A protein surface that mixes charged side chains with exposed hydrophobic ones is an awkward thing to grip. A binder has to cover the greasy spots while finding partners for the polar groups it takes away from water. That was the problem posed by a patch of strands and loops on SecB, a protein-export chaperone from Eubacteriales.

The target sequence: MRITTNYESPLVLKNIMITDGIFKRTEDSLENVELRVNVAHNIEQLSEVEYKITLELSVADPEGKLSVFVKGMAVFETEQENKMLIERNTIAIMFPYFRSYVSTLTTQPGMTPIVLPAMNIVAMLAQKNE

The starting binder, a nanobody: QVQLQESGGGLVQAGGSLRLSCAAAGRTSNILMMGWFRQAPGKEREFVGTMFLGGSSTYYADSVKGRFIISRDNAKNTVYLQMNSLKPEDTAVYYCAAEDPYDNNYDVFQYWGQGTQVTVSS

The two are predicted to dock like this:
Amino acid sequence: MRITTNYESPLVLKNIMITDGIFKRTEDSLENVELRVNVAHNIEQLSEVEYKITLELSVADPEGKLSVFVKGMAVFETEQENKMLIERNTIAIMFPYFRSYVSTLTTQPGMTPIVLPAMNIVAMLAQKNE
Amino acid sequence: QVQLQESGGGLVQAGGSLRLSCAAAGRTSNILMMGWFRQAPGKEREFVGTMFLGGSSTYYADSVKGRFIISRDNAKNTVYLQMNSLKPEDTAVYYCAAEDPYDNNYDVFQYWGQGTQVTVSS
Repeated sequence: MRITTNYESPLVLKNIMITDGIFKRTEDSLENVELRVNVAHNIEQLSEVEYKITLELSVADPEGKLSVFVKGMAVFETEQENKMLIERNTIAIMFPYFRSYVSTLTTQPGMTPIVLPAMNIVAMLAQKNE
Repeated sequence: QVQLQESGGGLVQAGGSLRLSCAAAGRTSNILMMGWFRQAPGKEREFVGTMFLGGSSTYYADSVKGRFIISRDNAKNTVYLQMNSLKPEDTAVYYCAAEDPYDNNYDVFQYWGQGTQVTVSS
């Protein structure tokens, strides 16, 4: 069986997985906790058209009442060598998967699940490139 | 697995300044944040400030905001607490703490130093 489409994408997500999901909290109340989000990534070119992106997402408060850490990877394929397309688009494509996993990790007794807001991924990544 | 050592405590007059250091040794590659806490006699330990190492973002308790500054040495796993405009109520034992998400412990800050005494005379 074959599926064909008239809507081709120049950037194909081949594989995505979460490799680490870690939740820690104290017994303190989480009301009024201010959470900070930090993102780190790495891009590895596997071939002319295949790129592996590793993403680490940390959601924690500075007082140490709650810490959530998620790590994962994805493989993307392009039609031809195109590092710019990869650098500009892949984190934004991966982020919803990580947001969903954070909500899953925080769906439990004694807290309201964390739903990360829409974020300007390009601006956030530009701040880390100094 | 991670050892923290504070230094720099001592006696200082009100209005003065003091800089504390916290050196981290051991398996430090996964530390996400390092912070400072303090405990005065007869009181619960309280938050002072924290630095997230991934971007050097800092956050402070309201009682010290504007007077205390956390910084780090990029070449070393050392964070500093610069304490300015010190008040007698800042008198406490100051502790350094660190968070490593891969540690099997359920606490957020798993690693603690032994503490350093800061005494502010009036």

Both chains are numbered sequentially, with no antibody scheme. Every structure and outcome here was computed, and none has been checked by experiment.

At the start, the nanobody's CDR3 loop hydrogen-bonded through its backbone to target Lys24 and set Pro101 and Tyr102 against target Phe69. CDR2 and framework Phe47 gathered around target Pro62. Each round modified the best design so far and was compared with it.

The first round paired F52L with D100I, and the predicted consequence for complex formation was a large loss. Binder Phe52 had rested against target Arg36, Ala60 and Pro62, and the backbone of binder Asp100 had bonded to target Lys24. The variant could not be placed reliably on the target, and either substitution might have been responsible.

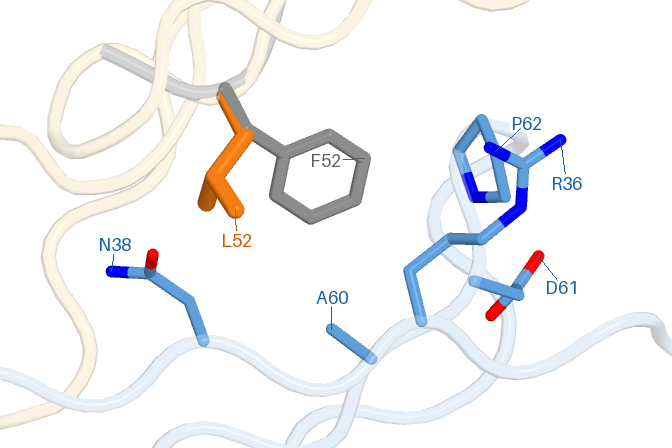
F52L laid onto the earlier pose near target Arg36, Ala60 and Pro62, with the old side chain gray, the new one orange and target residues blue, as in all close-ups. Only one of the repeated predictions is pictured each time, with dashes for its possible hydrogen bonds; the text goes by what most predictions agree on, which may be fewer bonds.

Next came D100V with F109Y, which looked like a big step backward in the model. Again no trustworthy complex emerged. Both rounds had replaced binder Asp100 with a branched hydrophobic residue, so perhaps the aspartate helped shape the loop that met target Lys24.

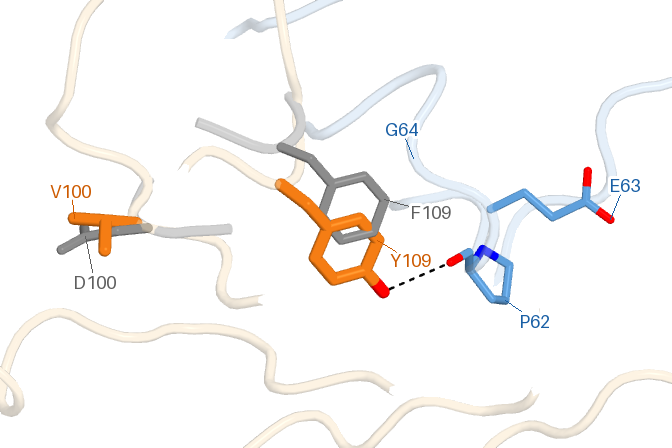
F109Y and D100V, with target Pro62, Glu63 and Gly64.

What F109Y alone did to predicted binding was essentially nothing. The binder's ring stayed against target Gly64, and its new hydroxyl bonded to the backbone of target Pro62, but binder Thr50 lost its own bond to that backbone. This apparently even trade pointed to D100V as the trouble in the previous round.

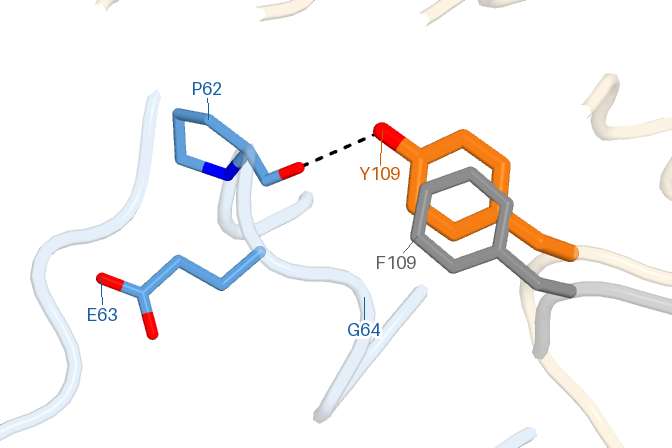
F109Y beside target Pro62, Glu63 and Gly64.

Round four combined S57N with F109Y, and predicted affinity improved. Binder Tyr109 made the same trade as before, while Asn57 formed a hydrogen bond to target Asn38, where serine had made no lasting contact. Since F109Y alone was neutral, the longer reach of the amide probably made the difference. Both substitutions were carried forward.

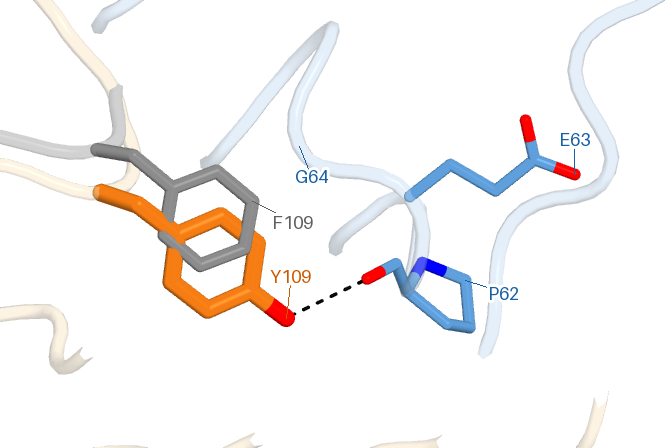
F109Y from the S57N and F109Y variant, with target Pro62, Glu63 and Gly64.

When L32R and D107E were introduced, modelled binding stayed about the same. In CDR1, Arg32 kept the leucine's contact with target Phe69, gave up target Ser58 and formed a salt bridge with target Glu56. Binder Glu107, like the aspartate, only grazed target Lys24. Exposed salt bridges often barely repay the cost of shedding water, which may explain the result.

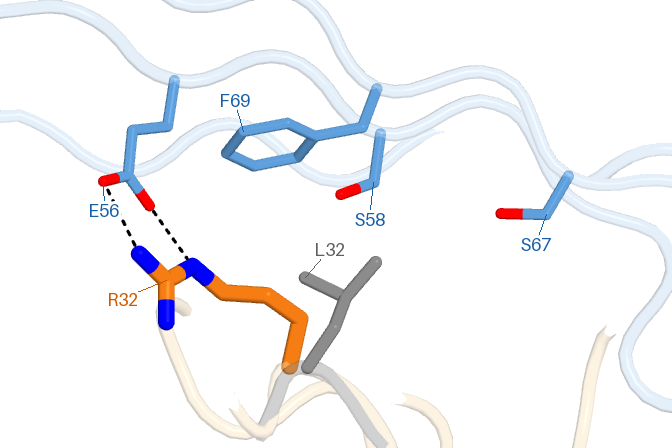
L32R among target Glu56, Ser58, Ser67 and Phe69.

For L32F, the predicted consequence was a loss. The binder's new ring still met target Phe69, but touched target Glu56 in place of Ser58. Unlike leucine or arginine, phenylalanine is flat and rigid, and it may have fitted poorly beside a carboxylate to which it offered no hydrogen bond.

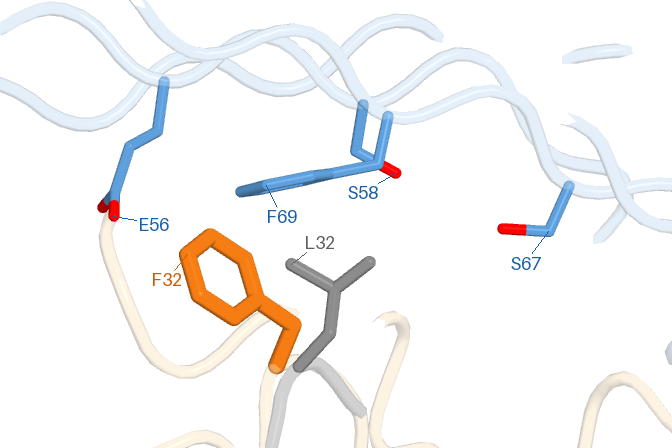
L32F among target Glu56, Ser58, Ser67 and Phe69.

The G55L and E99K double mutant honestly looked far worse in the prediction, and its position on the target was uncertain. Binder Gly55 had only brushed target Gln127, while binder Glu99 had hydrogen-bonded to target Ser67. Either crowding by the leucine or the charge reversal near target Lys24 could have done the damage.

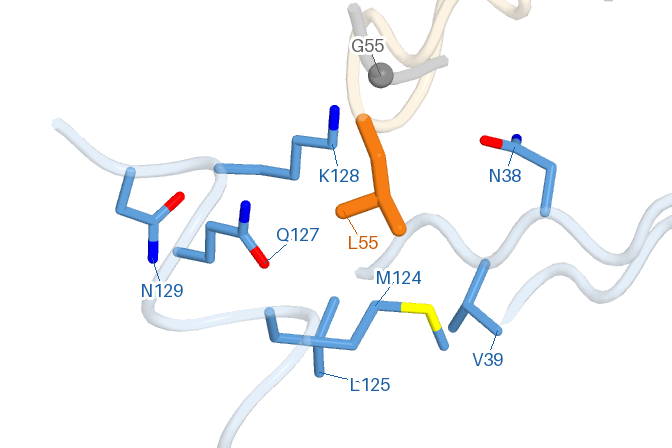
G55L near target Asn38, Val39, Gln127 and Lys128.

Q110N did next to nothing to computed binding. Both amides made only glancing contact with target Lys24, so shortening this binder side chain presumably left little to gain or lose.

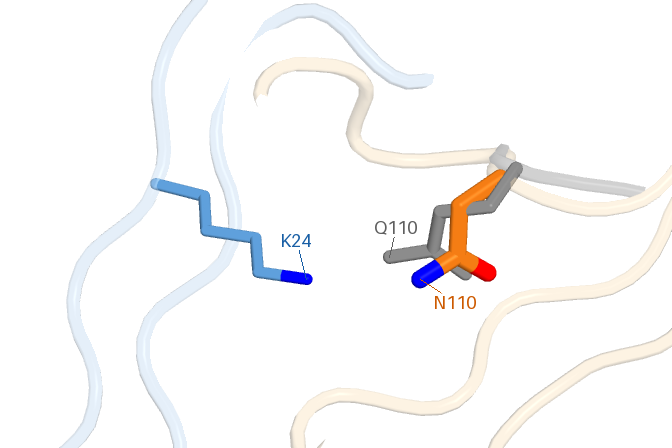
Q110N with target Lys24.

With G54R, predicted affinity showed no real departure from the best design so far. The binder's glycine had hardly reached target Ala40, whereas arginine formed a salt bridge with target Glu56 and a backbone hydrogen bond to target Asn38. The contacts did not explain the flat result, and the substitution was set aside.

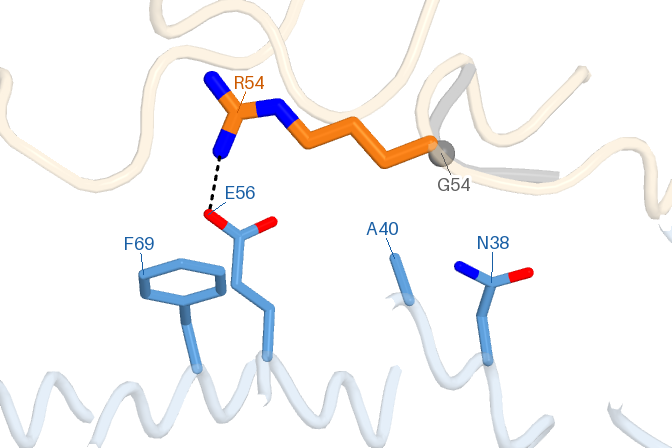
G54R with target Asn38, Ala40, Glu56 and Phe69.

When S56G was introduced in round ten, expected binding again stayed about the same. Binder Ser56 had only skimmed target Gln127, and glycine made no persistent contact, so little was given up. The serine remained.

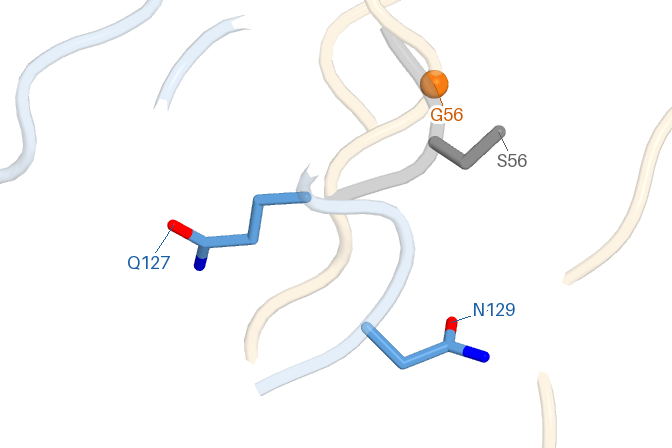
S56G near target Gln127 and Asn129.

The computed effect of V108Q on complex formation was a loss. Binder Val108 had nestled among target Lys24, Gly64, Leu66 and Ser67. Glutamine bonded to the Gly64 backbone but lost Lys24 and Leu66. CDR2's contacts shifted too, with Thr50 and Tyr59 leaving target Pro62. A compact hydrophobic side chain evidently suited this spot better than a longer polar one.

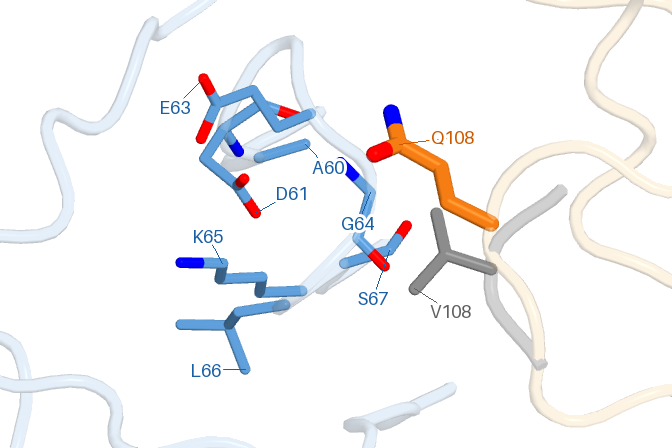
V108Q with target Gly64, Lys65, Leu66 and Ser67.

The G54R and G55A mutant looked like an improvement in the model. Binder Arg54 again formed its salt bridge with target Glu56, and Ala55 lightly touched target Val39 and Lys128. Because G54R alone had been neutral, the alanine seemed to matter, by itself or together with the arginine. Replacing neighbouring glycines may have steadied the loop. Both substitutions were kept.

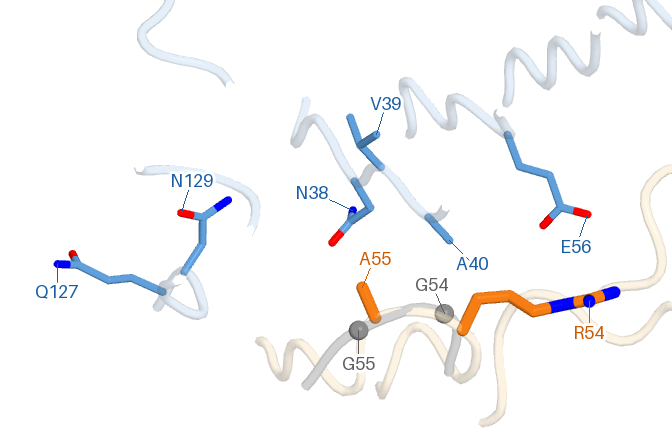
G54R and G55A with target Asn38, Val39, Ala40 and Glu56.

N105S left predicted binding essentially untouched. This binder position bonded to target Lys24 through its backbone, which serine could do as well as asparagine.

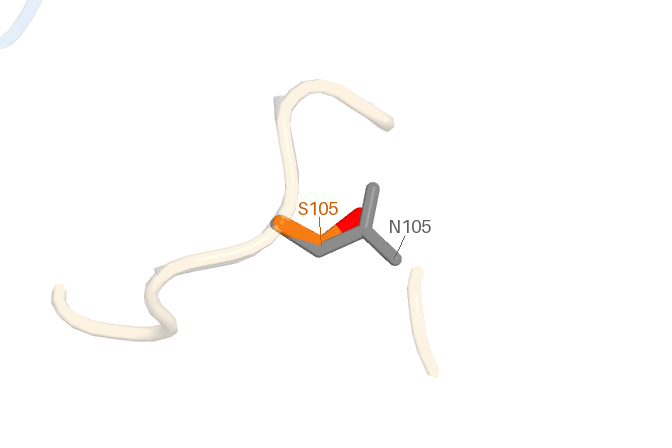
N105S, with no target residue close enough to be drawn.

For Y59A with Y102L, the affinity forecast was a decline. Binder Ala59 still touched target Pro62 but lost the tyrosine's contact with target Arg36 and its hydrogen bond to target Asn38. Binder Leu102 stayed against target Asp20 and Phe69 but lost Ile22 and the hydrogen bond to Asp20. Bonds from binder Asn57 and Pro101 vanished as well. Each tyrosine had offered both a broad ring and a hydroxyl, though the loss could not be divided between them.

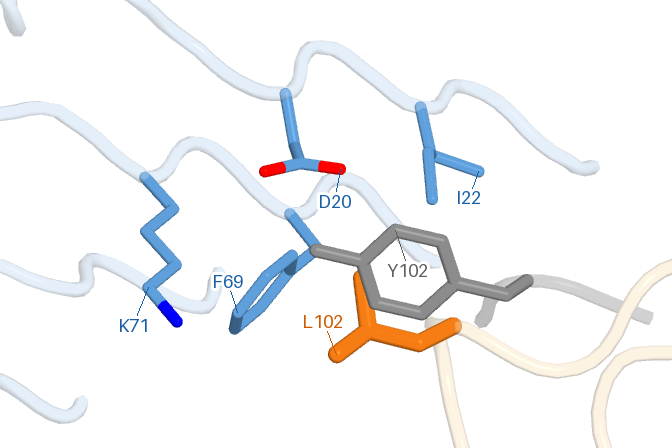
Y102L with target Asp20, Ile22, Phe69 and Lys71.

When T58I was introduced, modelled binding improved, and the substitution was kept. The contacts offered little explanation. Binder Thr58 had grazed target Asn129 and Glu130, and isoleucine made no consistent contact at all. Elsewhere, binder Ala55 settled against target Asn38 while binder Asn57 lost its bond to that residue. An indirect effect on the shape of CDR2 was one possibility.

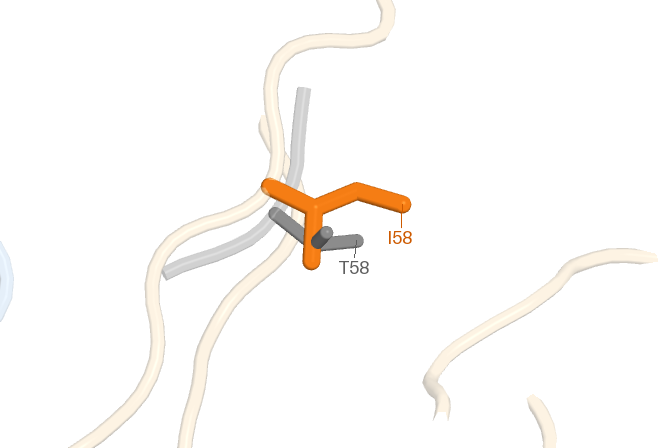
T58I, with no target residue close enough to be drawn.

Round sixteen returned to S56G, and the predicted consequence was a gain. Binder Ser56 had no stable contact by then, and glycine only brushed target Lys128 and Asn129. However, binder Ala55 now rested on target Val39, and binder Ile58 formed backbone-to-backbone hydrogen bonds with target Lys128 and Glu130. Glycine's flexibility may have let the remodelled loop line up with the target's C-terminal tail, an advantage it had not shown in round ten, before positions 54, 55 and 58 changed.

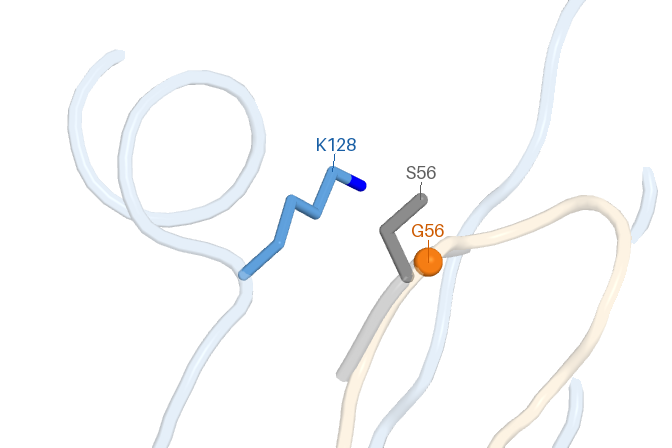
S56G beside target Lys128.

That variant was the best design overall. It carried G54R, G55A, S56G, S57N, T58I and F109Y, had a confidently modelled interface, and was predicted to bind far better than the starting nanobody.

The final sequence: QVQLQESGGGLVQAGGSLRLSCAAAGRTSNILMMGWFRQAPGKEREFVGTMFLRAGNIYYADSVKGRFIISRDNAKNTVYLQMNSLKPEDTAVYYCAAEDPYDNNYDVYQYWGQGTQVTVSS

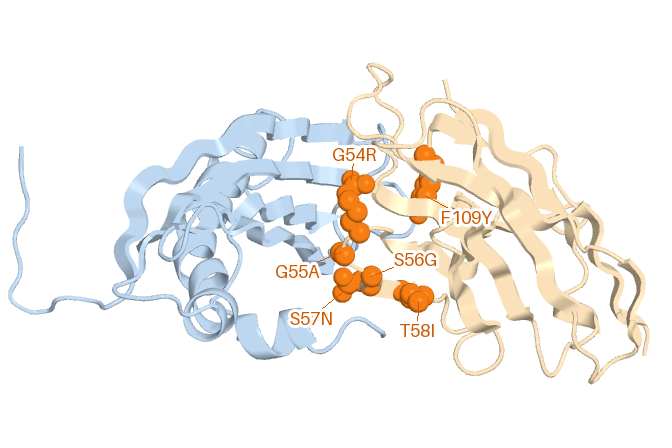
The whole final complex, with the target pale blue, the binder pale orange and the side chains that differ from the start as orange spheres.

For this target, the predictions favored preserving the CDR3 contacts while reshaping CDR2. In CDR3, that meant a backbone that bonded to target Lys24, Glu99 facing target Ser67, compact hydrophobic Val108 against target Leu66, and Tyr102 covering target Ile22 and Phe69 while bonding to target Asp20. Binder Leu32 also met Phe69. Around target Pro62 and Gly64, the favored designs kept aromatic side chains at binder positions 47, 59 and 109, with Phe52 nearby on target Ala60.

In CDR2, the predictions favored Arg54 toward target Glu56 when paired with small Ala55, followed by flexible Gly56, Asn57 beside target Asn38, and Ile58, whose backbone paired with the target's tail. Binder positions 105, 107 and 110 tolerated conservative substitutions.

The predictions argued against phenylalanine at binder position 32, glutamine at 108 and, probably, branched hydrophobic residues at 100. They also disfavored replacing Tyr59 and Tyr102 together, and combining Leu55 with Lys99. A new hydrogen bond or salt bridge was often not enough to raise predicted affinity, and what a substitution was worth could depend on the loop around it.